User: The target is the TetR family transcriptional regulator C-terminal domain-containing protein from Streptomyces erythrochromogenes.

Target sequence: MLDHTVELLQAGVARGELRPGTDCEAAGREILAVMDGLQIQWVLAPASVDMPARLRGFLDRLLRDLSPA

Starting nanobody, numbered sequentially: QVQLVESGGGVVQTGDSLMLSCTVSGHISSDNAMGWFRQTPRKQREFVAAISWSGDSTIYGNSVKGRFTVSRDNAKNMVYLRMNSLKPEDTAVYFCAVLDGDELFVLYPQLYDYWGQGTQVTVSS

Expert: Every structure and outcome here is a computed prediction, not a laboratory measurement.

User: Is this binder improved by Leu111Phe in CDR3?

Expert: It appears not; predicted binding worsens. Neither design settles reliably on the target, so contacts cannot explain the difference. The starting sequence remains the template.

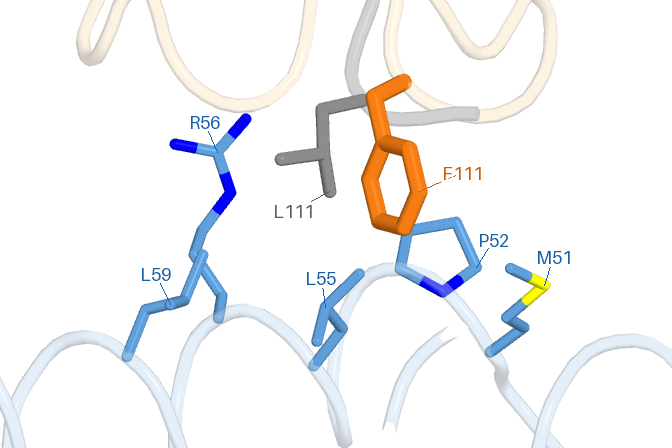
Leu111Phe near target Pro52, Leu55 and Arg56, with old side chains gray, new ones orange and target residues blue. Only one of the repeated predictions is pictured each time, with dashes for its possible hydrogen bonds; the text goes by what most predictions agree on, which may be fewer bonds.

User: Do Leu104Val and Phe105Tyr, both in CDR3, improve complementarity with the target?

Expert: Yes, predicted binding improves, and a credible pose emerges. Val104 rests against target Thr5 and Leu8. Tyr105 lies against target Arg56, Leu59 and Leu63 and hydrogen-bonds to Asp60. Its new hydroxyl may help anchor the loop, though the two mutations share the credit. Both enter the template.

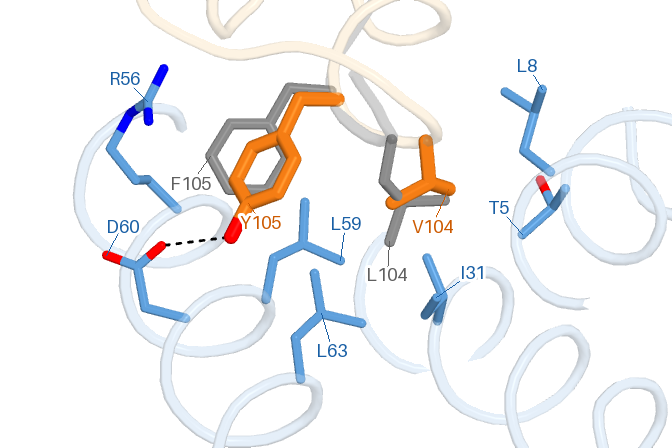
Leu104Val and Phe105Tyr with target Thr5, Leu8, Arg56, Leu59, Asp60 and Leu63.

User: Assume Glu103Leu and Leu107Phe are introduced in CDR3. Is binding predicted to drop?

Expert: Yes, sharply, and the pose becomes uncertain. In the template, Glu103 forms a salt bridge with target Arg15, though close to the like-charged Glu17, and Leu107 nestles against target His4, Thr5 and Leu8. Losing the charge pair or fitting in a bulky ring could each be responsible.

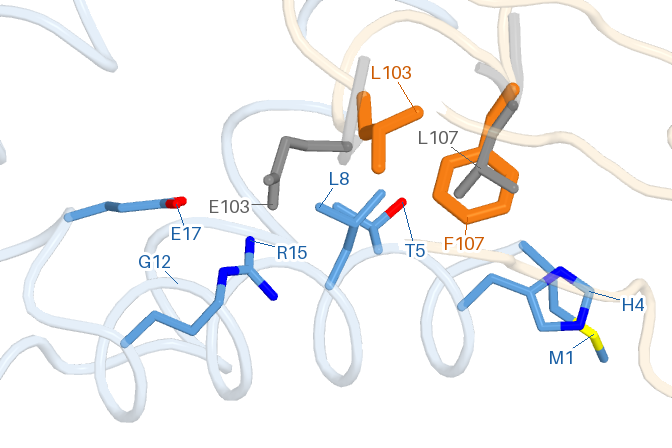
Glu103Leu and Leu107Phe with target His4, Thr5, Leu8, Arg15 and Glu17.

User: Would you expect Ile59Thr, in CDR2, to destabilise the complex?

Expert: No, the complex is predicted to be stabilised. Both side chains contact target Leu8, so the contacts offer no clear reason. Threonine keeps the branched shape while being smaller and more polar, which may suit a partly exposed spot. Thr59 joins the template.

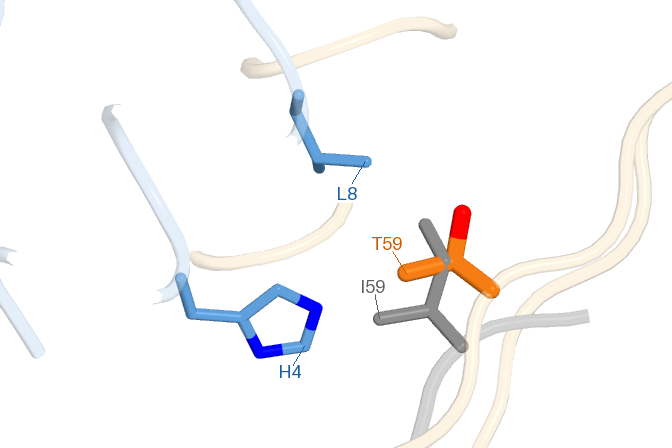
Ile59Thr beside target His4 and Leu8.

User: Is the reversion Val104Leu bad news for binding?

Expert: Yes, predicted binding weakens. In the current template, Val104 touches target Thr5 and Leu9. Leucine keeps Thr5 and trades Leu9 for Leu8 and Leu63, while binder Leu107 loses its own contact with Thr5. The longer side chain may nudge the loop out of place, so valine stays.

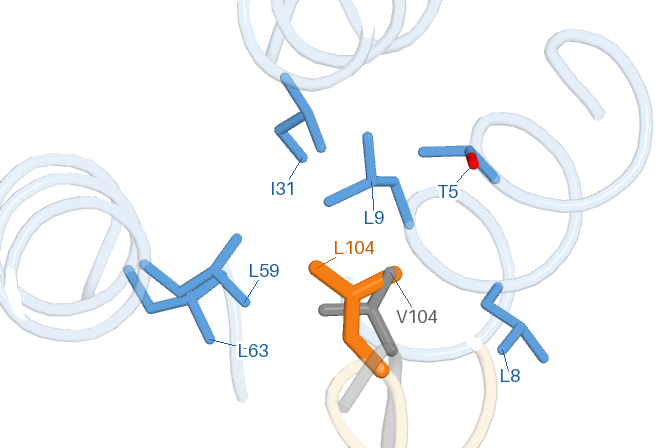
Val104Leu among target Thr5, Leu8, Leu9 and Leu63.

User: Should the Leu107Ile variant bind worse than the template?

Expert: Yes, it is predicted to bind worse. Isoleucine still meets target His4, Thr5 and Leu8, and binder Val104 gains contacts with target Leu8 and Leu63. However, binder Tyr105 loses its hydrogen bond to the backbone of target Asp60. Branching nearer the main chain may shift the loop enough to disturb that bond.

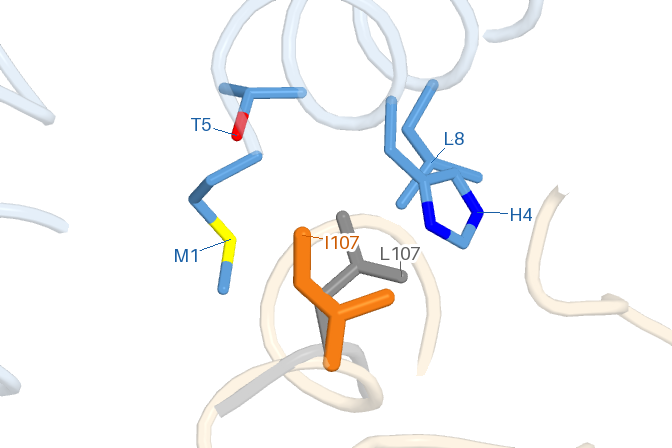
Leu107Ile against target His4, Thr5 and Leu8.

User: Is the binder improved by Tyr105Trp?

Expert: It appears not; predicted binding worsens greatly, with no dependable pose. Tyr105 fits against target Arg56, Leu59 and Leu63 and hydrogen-bonds to both the side chain and backbone of Asp60. Tryptophan is larger and carries its donor elsewhere, so it probably cannot reproduce that arrangement.

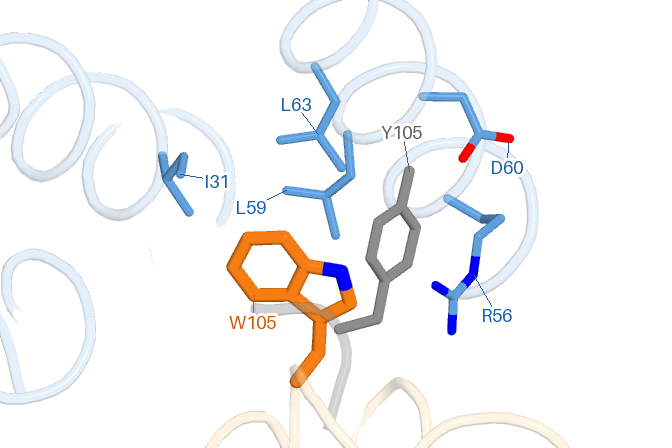
Tyr105Trp with target Arg56, Leu59, Asp60 and Leu63.

User: Do Leu99Met and Tyr105His, both in CDR3, improve complementarity?

Expert: No, modelled binding is far worse, and the placement is unreliable. Leu99 only grazes target Arg56, whereas Tyr105 supplies both packing and hydrogen bonds. Histidine is shorter and more polar and may fall short of target Asp60. That makes it the likelier cause, although the methionine is not tested alone.

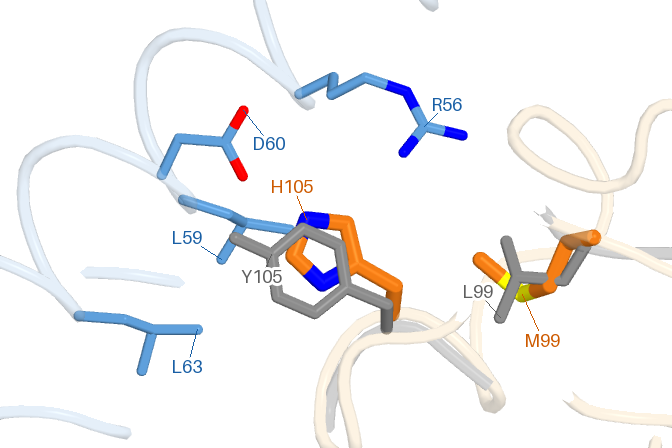
Leu99Met and Tyr105His near target Arg56, Leu59, Asp60 and Leu63.

User: Assume Leu107Phe is paired with Gln110Asn in CDR3. Is binding predicted to drop?

Expert: Yes, steeply, and no convincing pose remains. Gln110 just brushes target Pro52 and Leu55, while Leu107 sits against target His4, Thr5 and Leu8. Phe107 now appears in two heavy losses with different partners, which suggests, without isolating it, that a ring fits poorly against this helix.

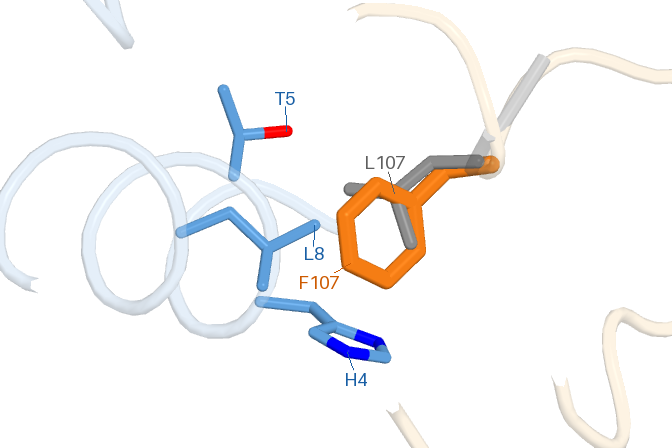
Leu107Phe, laid onto the template's pose, beside target His4, Thr5 and Leu8.

User: Would you expect Thr59Ala with Leu107Tyr to destabilise the complex?

Expert: Yes, severe destabilisation is predicted, leaving the pose undefined. Both binder positions contact target Leu8 in the template. Alanine offers it less surface, and tyrosine again puts a ring in place of Leu107. Either could undermine the hold on this helix.

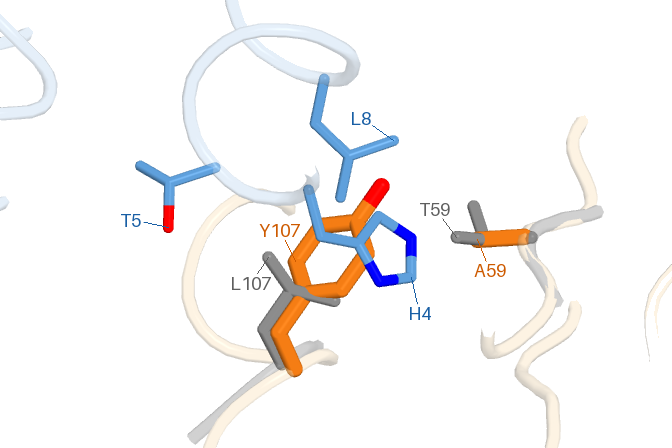
Leu107Tyr and Thr59Ala, laid onto the template's pose, with target His4, Thr5 and Leu8.

User: Is Leu99Ile with Leu107Ser bad news for binding?

Expert: Yes, very bad news in the prediction, which finds no trustworthy pose. Leu99 hardly meets target Arg56, so suspicion falls on serine, probably too small and polar to cover target His4, Thr5 and Leu8 as Leu107 does. An effect of Ile99 on loop shape remains possible.

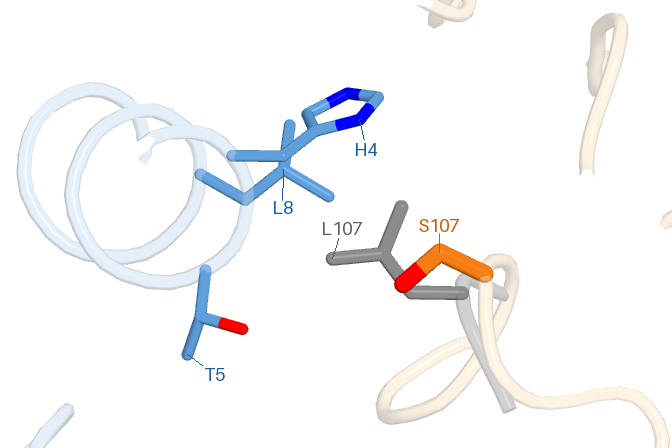
Leu107Ser, laid onto the template's pose, facing target His4, Thr5 and Leu8.

User: Should the variant with Glu103Asp and Tyr105Phe bind worse than the template?

Expert: Yes, it is expected to bind worse. In this template's model, Glu103 lacks the earlier salt bridge to target Arg15; Asp103 forms one, while remaining near target Glu17. Phe105 keeps the packing on target Arg56, Leu59 and Leu63 but loses both hydrogen bonds to Asp60. The missing hydroxyl plausibly costs more than the salt bridge returns.

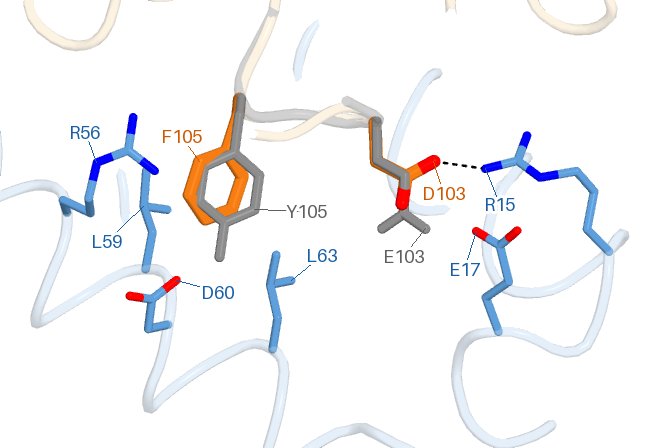
Glu103Asp and Tyr105Phe with target Arg15, Glu17, Arg56, Leu59, Asp60 and Leu63.

User: Is the binder improved by Leu107Ile with Leu111Tyr?

Expert: It appears not; predicted binding falls a long way, and the pose is no longer dependable. Leu111 lies against target Leu55 and Arg56 in the template. Leu107Ile alone is milder and preserves a pose, so Tyr111 seems to add damage, perhaps by fitting that helix surface poorly.

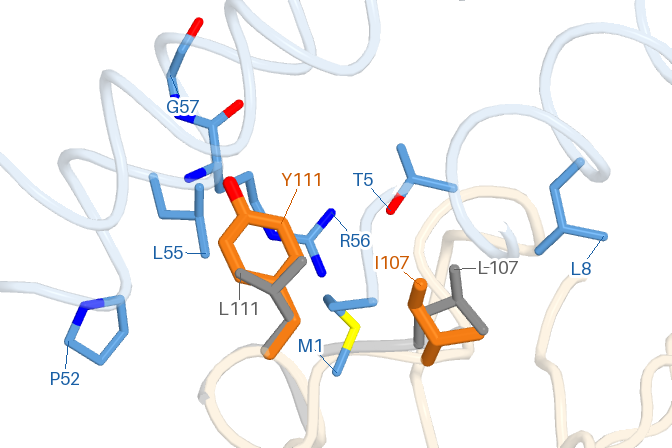
Leu107Ile and Leu111Tyr, laid onto the template's pose, with target Thr5, Leu8, Leu55 and Arg56.

User: Do Val104Leu and Leu111His improve complementarity?

Expert: No, computed binding is much worse, with no settled pose. Val104Leu alone is unfavourable but still docks, which points to an extra cost from His111. A flat, polar ring is probably a poor substitute for leucine against target Leu55 and the hydrocarbon stretch of Arg56.

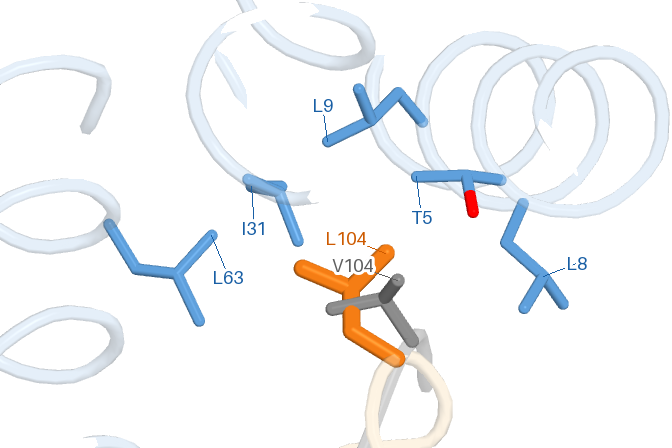
Val104Leu near target Thr5, Leu8, Leu9 and Leu63.

User: Assume Asp100Lys and Tyr108Phe are introduced in CDR3. Is binding predicted to drop?

Expert: No, it is predicted to rise substantially. Binder residue 100 keeps its backbone hydrogen bond to target Arg56, so the contacts show no clear role for the charge reversal. Tyr108 touches target Met1, Ile31, Met35 and Leu59 and hydrogen-bonds to Thr5. Phe108 gives up Met1 and that bond but adds target Leu32 and Leu55. Without the hydroxyl, the ring may settle better into this hydrophobic pocket. Neither mutation is tested alone, and both enter the template.

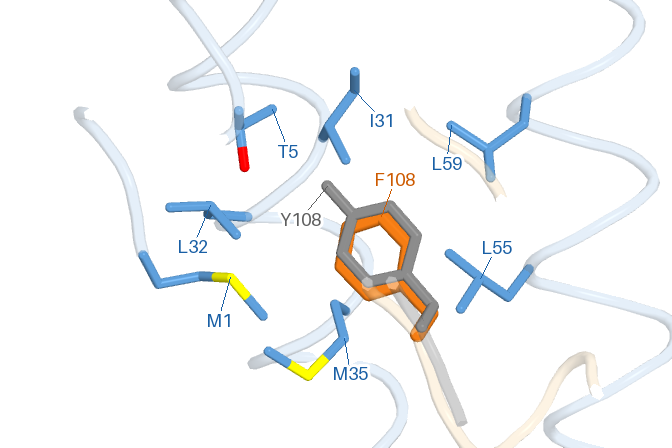
Tyr108Phe among target Met1, Thr5, Ile31, Leu32, Met35, Leu55 and Leu59.

User: Would you expect Thr59Ile with Leu111Phe to destabilise the complex?

Expert: Yes, the prediction is a much less stable complex without a reliable pose. In the updated template, Thr59 touches target Leu8 and hydrogen-bonds to His4, which isoleucine's side chain cannot do. Leu111 rests on target Pro52, Leu55 and Arg56, with a backbone hydrogen bond to Arg56 that a bulkier ring could disturb. Each substitution is also the less favoured choice in an earlier single comparison, so both may contribute.

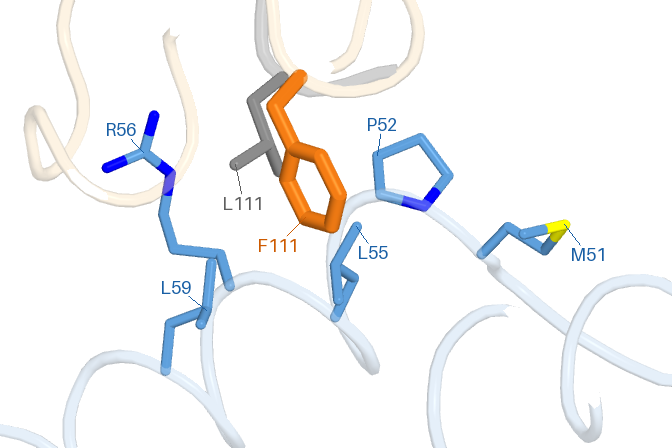
Leu111Phe, laid onto the template's pose, beside target Pro52, Leu55 and Arg56.

User: Is Thr59Ile with Tyr105Gln bad news for binding?

Expert: Yes, predicted binding drops heavily, although a pose survives. Ile59 keeps target Leu8 but loses the His4 hydrogen bond. Gln105 still touches target Leu59 and Leu63 and bonds to the Asp60 side chain, but loses Arg56 and the bond to Asp60's backbone. Binder Val104 gains target Leu9 and Leu63, while binder Phe108 and Leu111 lose target Leu32 and Pro52, respectively. A flexible amide may brace the loop less well than tyrosine, though Ile59 may share the blame.

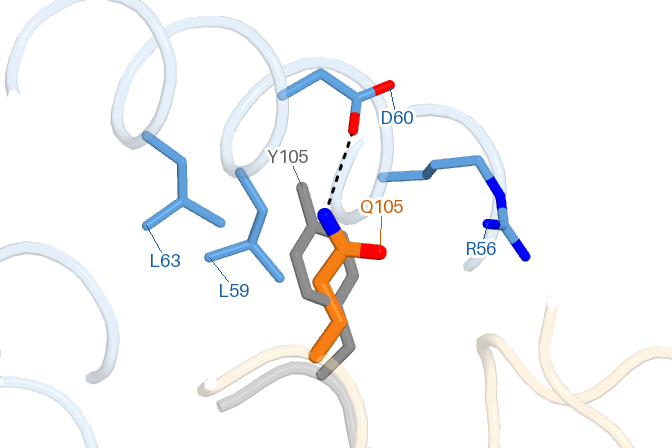
Tyr105Gln with target Arg56, Leu59, Asp60 and Leu63.

User: Which design comes out best, and what does this target want from a binder?

Expert: The best carries Ile59Thr, Asp100Lys, Leu104Val, Phe105Tyr and Tyr108Phe. It is predicted to bind far better than the start, with moderate confidence in the interface.

Final sequence: QVQLVESGGGVVQTGDSLMLSCTVSGHISSDNAMGWFRQTPRKQREFVAAISWSGDSTTYGNSVKGRFTVSRDNAKNMVYLRMNSLKPEDTAVYFCAVLKGDEVYVLFPQLYDYWGQGTQVTVSS

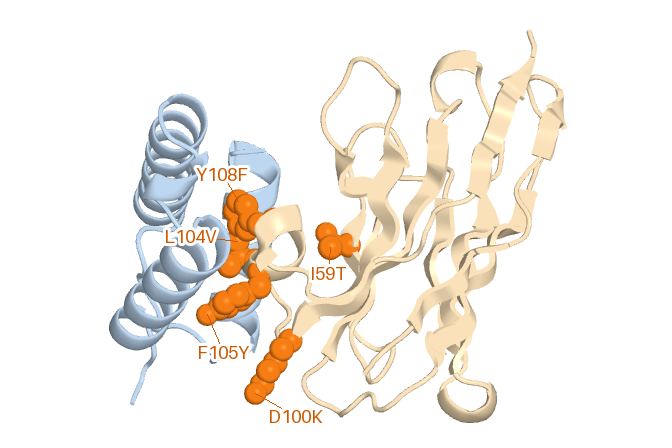
The final complex, with the target pale blue, the binder pale orange and side chains that differ from the start as orange spheres.

The predictions favor a CDR3 that lays closely fitted hydrophobic side chains across the target's helices. Binder position 105 suits tyrosine, whose ring covers target Arg56, Leu59 and Leu63 while its hydroxyl reaches Asp60. Position 108 suits phenylalanine, seen together with Lys100, in the pocket of target Ile31, Leu32, Met35, Leu55 and Leu59. Leucine is favored at 107, against target Met1, His4, Thr5 and Leu8, and at 111, against target Pro52, Leu55 and Arg56. Compact valine is preferred to leucine at 104, and threonine to isoleucine at 59, beside target His4 and Leu8.

Around this core, binder Glu103 and framework Lys65 form salt bridges with target Arg15 and Glu7, respectively, and framework Phe47 touches target His4, though their separate contributions are untested.

The predictions argue against replacing binder Tyr105, putting rings at 107 or 111, or using isoleucine or serine at 107, with the caution that much of this evidence comes from paired mutations.